Designing a minibinder for an ABC transporter substrate-binding protein from Betaproteobacteria

Target sequence: HNIGQLIGKSAQADKLASKWQADMKQQPSSGKRYLFSYDGRIVSGKNTAADEIIRRAGGINAAAAIDGLKPMTREAWIAAKPDIIIIADHNTAMIGNVKTFAARPEIAGSPAAKNGKIYLWKANDIFRYGLDTPQVIQRLHGLAK

Starting binder: SEEEEIEILKEYLRIYELMLNEIEEYIKYLEEDGNEDYIKFWQRQEKRINIRISLIKELLEEQ

Co-folded model of the target and the binder:
Amino acid sequence: HNIGQLIGKSAQADKLASKWQADMKQQPSSGKRYLFSYDGRIVSGKNTAADEIIRRAGGINAAAAIDGLKPMTREAWIAAKPDIIIIADHNTAMIGNVKTFAARPEIAGSPAAKNGKIYLWKANDIFRYGLDTPQVIQRLHGLAK
Amino acid sequence: SEEEEIEILKEYLRIYELMLNEIEEYIKYLEEDGNEDYIKFWQRQEKRINIRISLIKELLEEQ
């Protein structure tokens, strides 16, 4: 019942709670390195929500050497070797587009750029105010496949 | 069950508090850059998250 209040849903709260718990479960390890950035410059290191979500999705946070939100140097981007890059950009002004971002010298050599796994997600899709956390976990896990 | 609901609420609270801290830090970076439209957008998200945190705390208190 309390979950129904939080998510604004009606009498199906018990069914939603069960699905929520199933989708929040730790996913099998994929060994894939994820890097989340708010804008292509500021990255989510350890002790962030993205860090928790990446680990639950079975991934490795490529920015785990950083604590919190910080810019990364060109050398750090190269060393991170991300397999999957997610950028939360509510407009394209910071990066232009995915193609332009992928061509940056520090990005172009990454596995993510080589395999076409750079995704521009709208902030609302990621930060649906935490309510969509299970869906984000499942979506990230699916990207490793 | 009520125990499952409490655990869900605690998980939401933990995630929301991480998100709030991150958004506050990101706004500081935006302020250094003078990105007013981005600042306004993220301040709206900050406000929405604070409302949800307050609701979760009320629900946990009722337990």

All structures and outcomes here are computed predictions, untested by experiment.

Candidate 1. Problem: Do the replacements E22F, F41W and I56L improve predicted affinity? Solution: No, predicted affinity drops sharply, and the starting binder remains the running best. Glu22, on binder helix 1, hydrogen-bonds to the target's Tyr38 and Ala49 backbone. On helix 2, Phe41 meets target His90 and Ala123, and Ile56 meets target Leu6. The candidate cannot be placed reliably on the target. Burying a ring where a carboxylate made hydrogen bonds may be costly, but any of the replacements could be responsible.

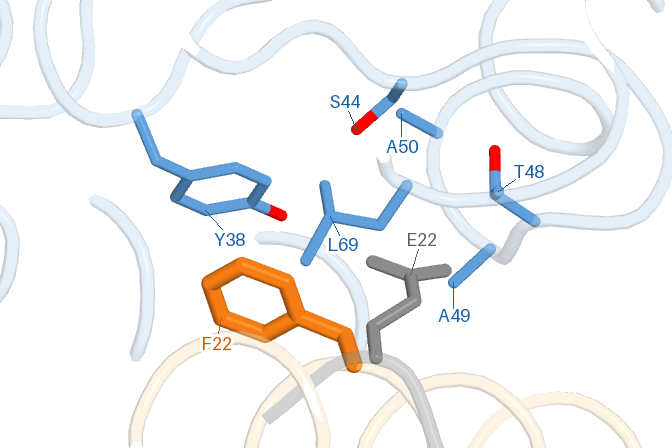
E22F near target Tyr38, Thr48, Ala49 and Leu69, with the old side chain gray, the new one orange and target residues blue. In every panel, a dashed line is a polar contact in that particular model; the text follows the consensus of the predictions, so the two can differ.

Candidate 2. Problem: Is E4R tolerated without loss of predicted affinity? Solution: Yes, and predicted affinity even improves, so this becomes the running best. Near the start of helix 1, Glu4 simply rests against target Gln21. Arg4 also reaches target Ala17 and hydrogen-bonds to Ser18, Gln21 and the Asp14 backbone. A long, positive hydrogen-bond donor appears to suit this polar face of a target helix.

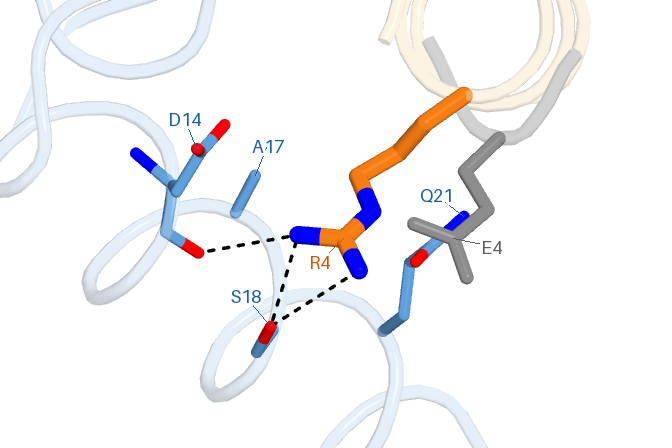
E4R beside target Asp14, Ala17, Ser18 and Gln21.

Candidate 3. Problem: Do E7Q, L9H and E11K sacrifice modelled binding strength? Solution: Yes, modelled strength falls, and the running best stands. All lie on helix 1. Lys11 stays against target Trp20 but loses Glu11's salt bridge to target Arg56, which a positive side chain would tend to repel. Gln7 gives up Glu7's hydrogen bond to target Gln21, while position 9 has little contact either way. The binder also shifts on the target, making the cause harder to assign.

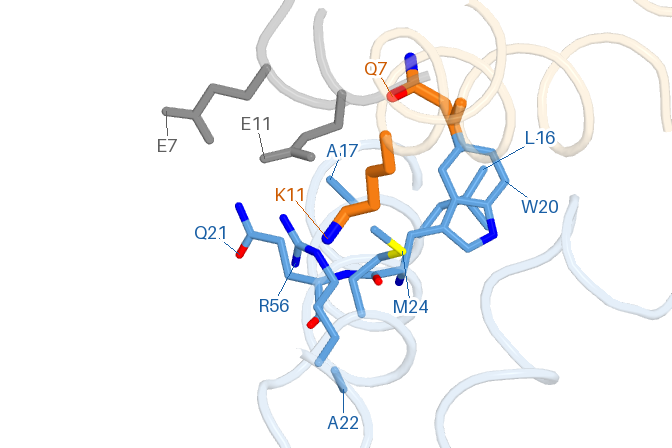
E11K and E7Q near target Trp20, Gln21 and Arg56.

Candidate 4. Problem: How is the R14W, Y38S, W42Y variant expected to bind compared with the running best? Solution: It is expected to bind about as well, and is not kept. Trp14 trades Arg14's salt bridge with target Glu52 for simple contact, but removes a positive charge beside target Arg56. On helix 2, Ser38 largely withdraws from target His90 and Met94. Tyr42 keeps the aromatic contacts with target Tyr38 and Phe127, losing Ala123.

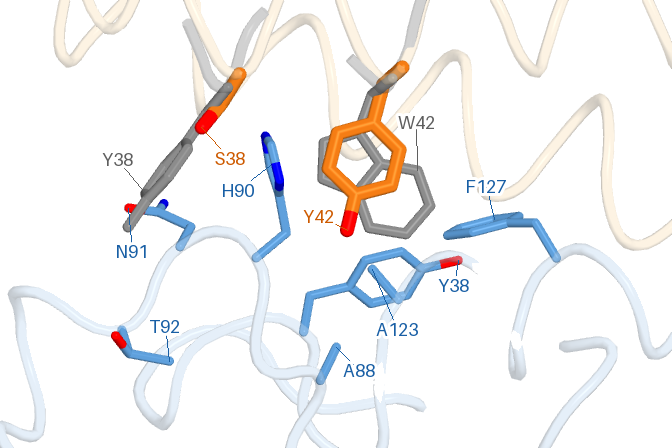
W42Y and Y38S near target Tyr38, His90, Ala123 and Phe127.

Candidate 5. Problem: Do E11D, R14Q and Y16L raise predicted affinity? Solution: No, predicted affinity is about steady, and the running best stays. Along helix 1, the shorter Asp11 still forms a salt bridge with target Arg56. Gln14 exchanges the bridge to target Glu52 for a hydrogen bond to Arg56. Leu16 lies against target Tyr129, whereas Tyr16 only grazes target Ile3. Binder Tyr12 loses its hydrogen bond to target Trp20, so gains and losses may cancel.

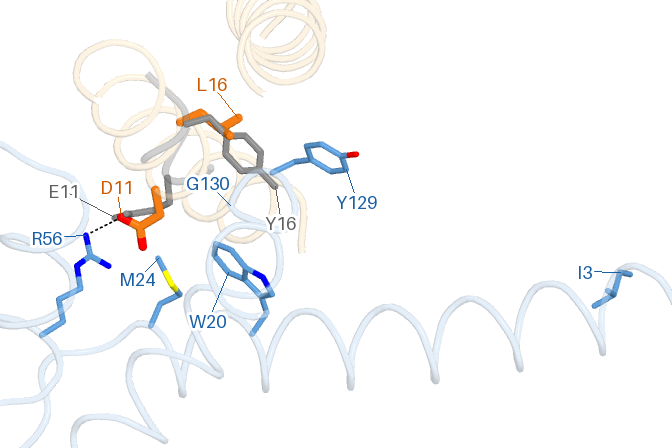
E11D and Y16L near target Trp20, Arg56 and Tyr129.

Candidate 6. Problem: Are E5V, R14F and R52K tolerated without loss of predicted affinity? Solution: Yes, predicted affinity is roughly unchanged, and none is adopted. Val5 loses Glu5's contact with target Ile7, and Phe14 lies against target Glu52 without a salt bridge. On helix 2, Arg52 only brushes target Arg128 and Tyr129, and Lys52 makes no lasting contact. These positions seem to contribute little here.

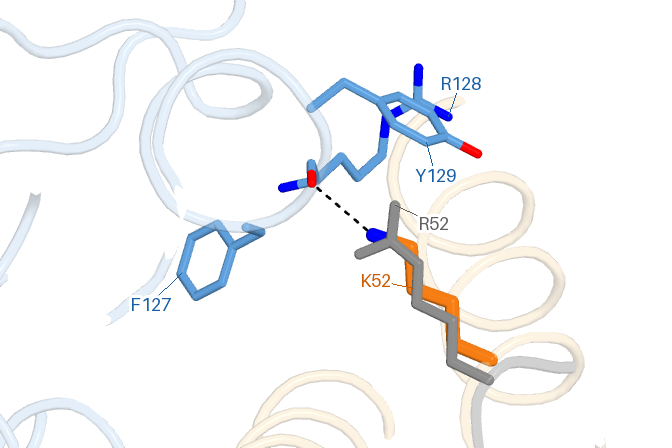
R52K near target Phe127, Arg128 and Tyr129.

Candidate 7. Problem: Do I8V, M19H and W42Y sacrifice modelled binding strength? Solution: No, modelled strength improves, giving a new running best. On helix 1, the smaller Val8 retains Ile8's contacts with target Ala17, Trp20 and Gln21. His19 keeps Met19's contact with target Phe127 and adds Tyr129, plausibly because a ring suits these aromatic neighbours. Tyr42 stays against target Tyr38 and Phe127. No replacement can take sole credit, and the gain comes even though binder Glu11 loses its salt bridge to target Arg56.

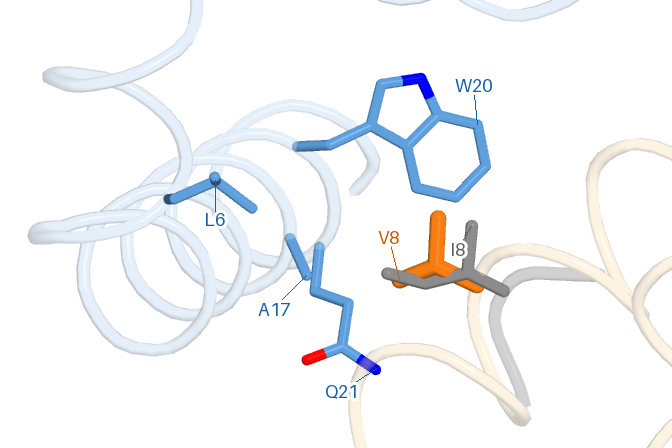
I8V beside target Ala17, Trp20 and Gln21.

Candidate 8. Problem: How is the E22P, D37E, Y38W variant expected to bind compared with the running best? Solution: It is expected to bind far more weakly, and is discarded. Pro22 loses Glu22's hydrogen bonds to target Tyr38 and Ala49, and proline is likely to distort the middle of helix 1. On helix 2, Glu37 loses Asp37's hydrogen bond to target Asn91. Trp38 still meets target His90 and Met94, but lacks tyrosine's hydrogen bonds to the backbone of that loop.

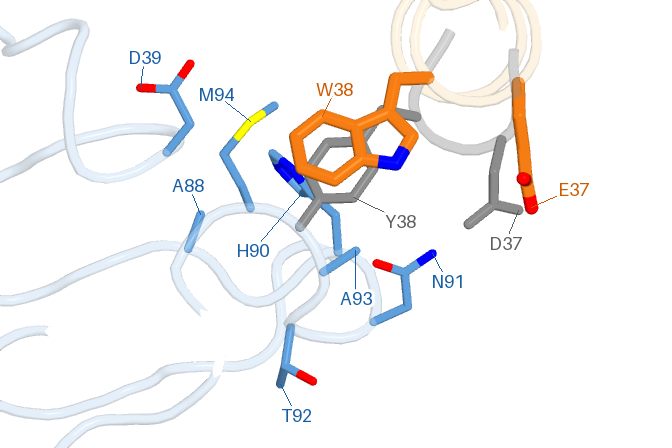
Y38W and D37E near target His90, Asn91, Thr92 and Met94.

Candidate 9. Problem: Do E5D, E11T and Y26F improve predicted affinity? Solution: No, predicted affinity drops, so the running best is retained. Further along helix 1 than the other replacements, Phe26 keeps Tyr26's packing with target Tyr38, Asp39 and Ile42, but has no hydroxyl to bond with Asp39. Thr11 loses contact with target Trp20. Asp5 puts a negative charge near target Asp14, and binder Arg4 loses its salt bridge to that residue. Each change could contribute.

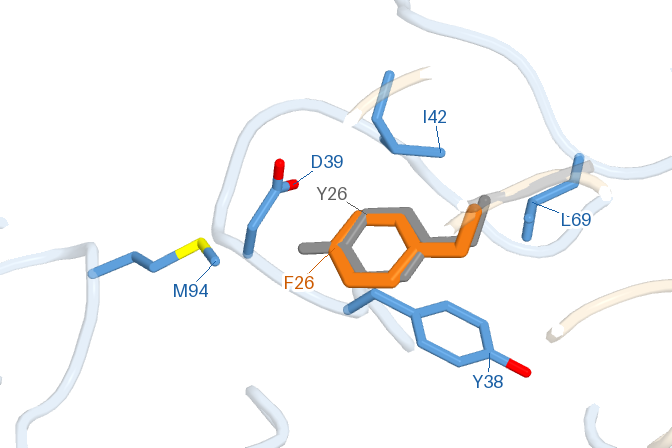
Y26F beside target Tyr38, Asp39 and Ile42.

Candidate 10. Problem: Are R4M, E5Y and L18S tolerated without loss of predicted affinity? Solution: Yes, predicted affinity holds roughly level, and the running best is unchanged. Met4 covers target Ala17, Ser18 and Gln21 without Arg4's salt bridge or hydrogen bond, suggesting that reach may matter as much as charge. Tyr5 contacts target Ile7 instead of Ala13, while Ser18 mostly gives up Leu18's hold on target Thr48 and Ala49. The return of the salt bridge between binder Glu11 and target Arg56 may compensate.

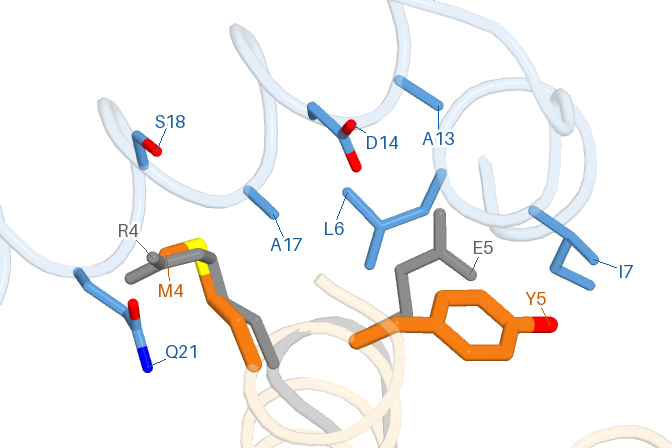
R4M and E5Y near target Ile7, Asp14, Ala17 and Gln21.

Candidate 11. Problem: Do E11D, Y12M and E22D sacrifice modelled binding strength? Solution: No, modelled strength improves, and this becomes the running best. On helix 1, Asp11 stays against target Trp20 and restores the salt bridge to Arg56. Flexible Met12 keeps Tyr12's contacts with target Trp20 and Gly130, exchanging Leu131 for Ile3. Asp22 loses the hydrogen bond to target Tyr38, but keeps the one to the Ala49 backbone and touches Leu69. Short acids seem to fit both sites, though the replacements' effects cannot be separated.

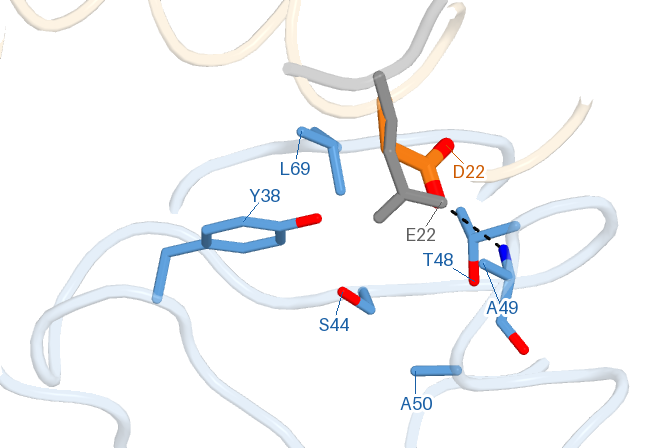
E22D near target Tyr38, Thr48, Ala49 and Leu69.

Candidate 12. Problem: How is the R14W, I23V, I39A variant expected to bind compared with the running best? Solution: It is expected to bind much the same, and is set aside. Trp14 loses the salt bridge and hardly reaches target Glu52 or Arg56. Val23, on helix 1, no longer meets target Phe127 as Ile23 does, apparently at little cost. Position 39, on helix 2, has no stable target contact with either side chain.

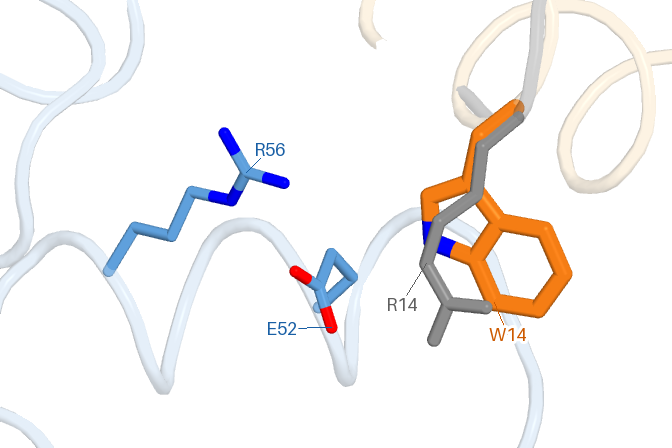
R14W near target Glu52 and Arg56.

Candidate 13. Problem: Do Y16Q, Y38S and R52K raise predicted affinity? Solution: No, predicted affinity is about steady, and none is carried forward. Gln16 preserves Tyr16's hydrogen bond to the target's Tyr129 backbone. Lys52 also bonds to that backbone, whereas Arg52 rests on target Ile3. Ser38 surrenders the packing and hydrogen bonds that binder Tyr38 makes with the target's His90 loop. As in candidate 4, this large ring appears dispensable.

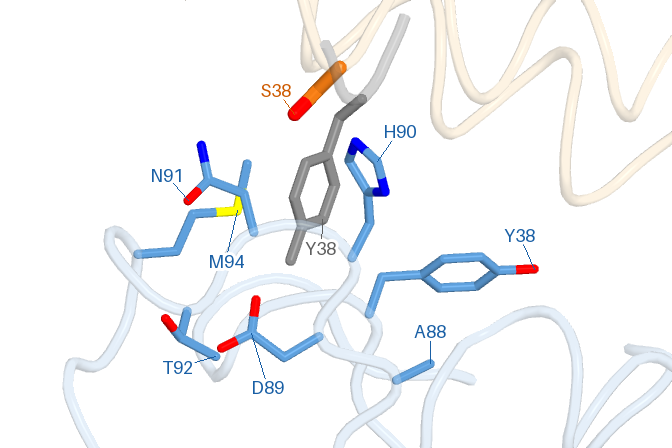
Y38S near target His90, Asn91, Thr92 and Met94.

Candidate 14. Problem: Are L18M, L30Y and Q45H tolerated without loss of predicted affinity? Solution: No, predicted affinity declines, and the running best stands. Met18 keeps Leu18's contacts with target Ala49 and Glu52 but loses Thr48. Tyr30, late in helix 1, and His45, on helix 2, replace glancing contacts with hydrogen bonds to target Asp39 and Asn124, respectively. Meanwhile, binder Tyr26 loses its own bond to Asp39. Tyr30 may be displacing a useful interaction, although the contacts do not settle the cause.

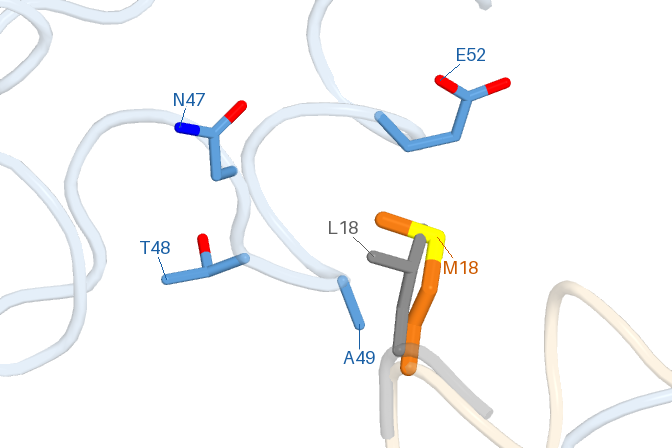
L18M beside target Thr48, Ala49 and Glu52.

Candidate 15. Problem: Does R14W sacrifice modelled binding strength? Solution: No, modelled strength is essentially preserved, and the running best keeps Arg14. Trp14 only skims target Glu52 and Arg56, so this replacement isolates the effect of removing the arginine. Its attraction to Glu52 is perhaps offset by repulsion from Arg56, which would also fit the neutral results with glutamine and phenylalanine here.

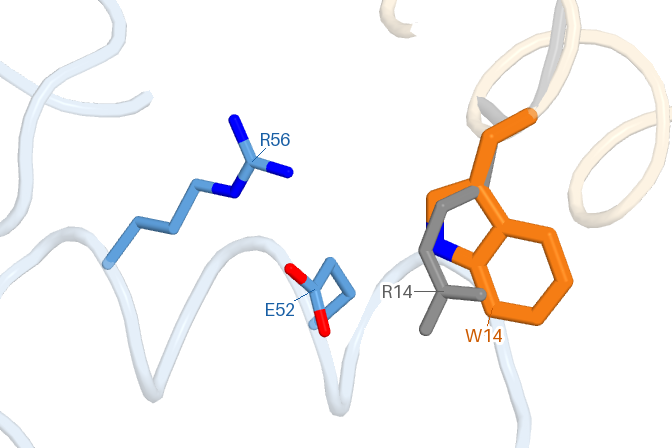
R14W beside target Glu52 and Arg56.

Candidate 16. Problem: How is the D22R, Y26F, L30F variant expected to bind compared with the running best? Solution: It is expected to bind much more weakly, and is dropped. Arg22 still meets target Thr48 and Leu69, but loses Asp22's hydrogen bond to the Ala49 backbone. A backbone NH needs an acceptor, which arginine's side chain cannot supply. Phe26 loses the bond to target Asp39, and Phe30, like Leu30, makes little contact. Binder Tyr29 also lets go of target Leu69.

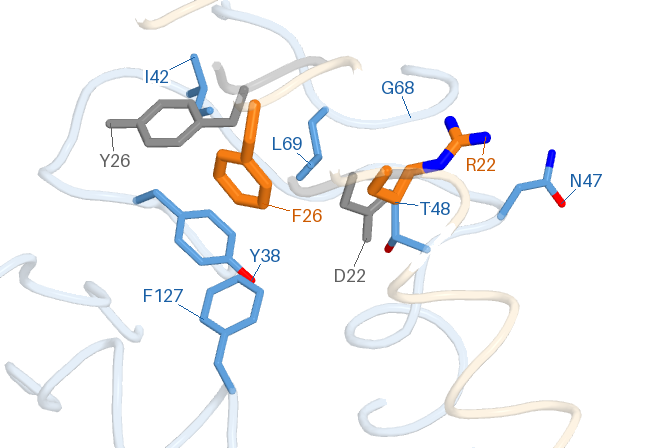
Y26F and D22R near target Tyr38, Ile42, Thr48 and Leu69.

Candidate 17. Problem: Do M12E, Y26L and Y42E improve predicted affinity? Solution: No, predicted affinity drops, leaving the running best in place. Glu12 brings charge into a largely nonpolar site, keeping target Trp20 but losing Ile3 and Gly130. Leu26 loses target Asp39 and Ile42. Glu42 gains a salt bridge to target Arg128 but abandons Tyr38 and Phe127. The new ion pair seems unable to repay the lost packing.

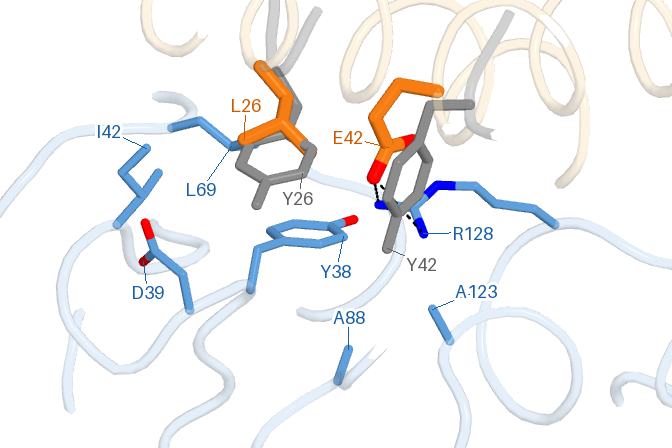
Y26L and Y42E near target Tyr38, Asp39, Leu69 and Arg128.

Candidate 18. Problem: Are S1T, L9M and I15A tolerated without loss of predicted affinity? Solution: No, predicted affinity falls steeply, and the candidate is not kept. At the binder's tip, Thr1 retains Ser1's backbone hydrogen bond to target Asp14. Met9 loses Leu9's contact with target Ile7. Ile15 lightly touches target Met24, Glu52, Arg56 and Thr133, whereas Ala15 only grazes Tyr129. Binder Asp11 also loses its salt bridge. Alanine may leave a cavity beside helix 1, but these modest contact changes do not fully explain so large a fall.

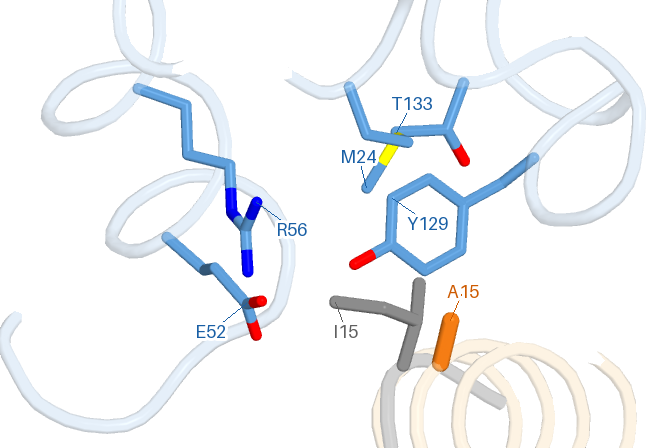
I15A near target Met24, Glu52, Arg56, Tyr129 and Thr133.

The best design overall is candidate 11, which carries E4R, I8V, E11D, Y12M, M19H, E22D and W42Y. It is predicted to bind far better than the starting binder, with a confidently modelled interface.

Final binder: SEEREIEVLKDMLRIYELHLNDIEEYIKYLEEDGNEDYIKFYQRQEKRINIRISLIKELLEEQ

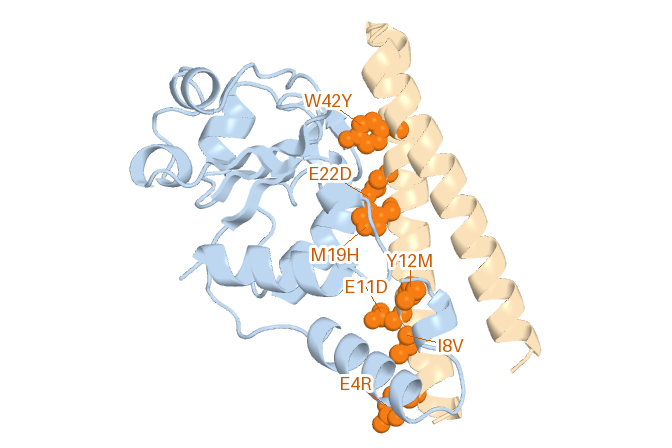
The final complex, with the target pale blue, the binder pale orange and side chains that differ from the start as orange spheres.

The predictions favor an interface carried mainly by binder helix 1. They favor a long side chain at binder position 4, against the target's Ala17 and Ser18, and uncharged, hydrophobic ones at 8 and 12, around target Trp20. An acid suits position 11, opposite target Arg56. Position 22 does best with an acid that bonds to the target's Ala49 backbone, and position 26 with a tyrosine that bonds to target Asp39. Rings at 19 and 42 suit the target's aromatic patch of Tyr38, Phe127 and Tyr129. Binder positions 14, 38 and 52 appear more forgiving.

The predictions disfavor candidates with lysine or threonine at 11, phenylalanine, proline or arginine at 22, acids at 12 and 42, alanine at 15, or no tyrosine at 26. Most of these preferences are inferred from replacements made together. Only the predicted gain from E4R and the neutrality of R14W rest on replacements made alone.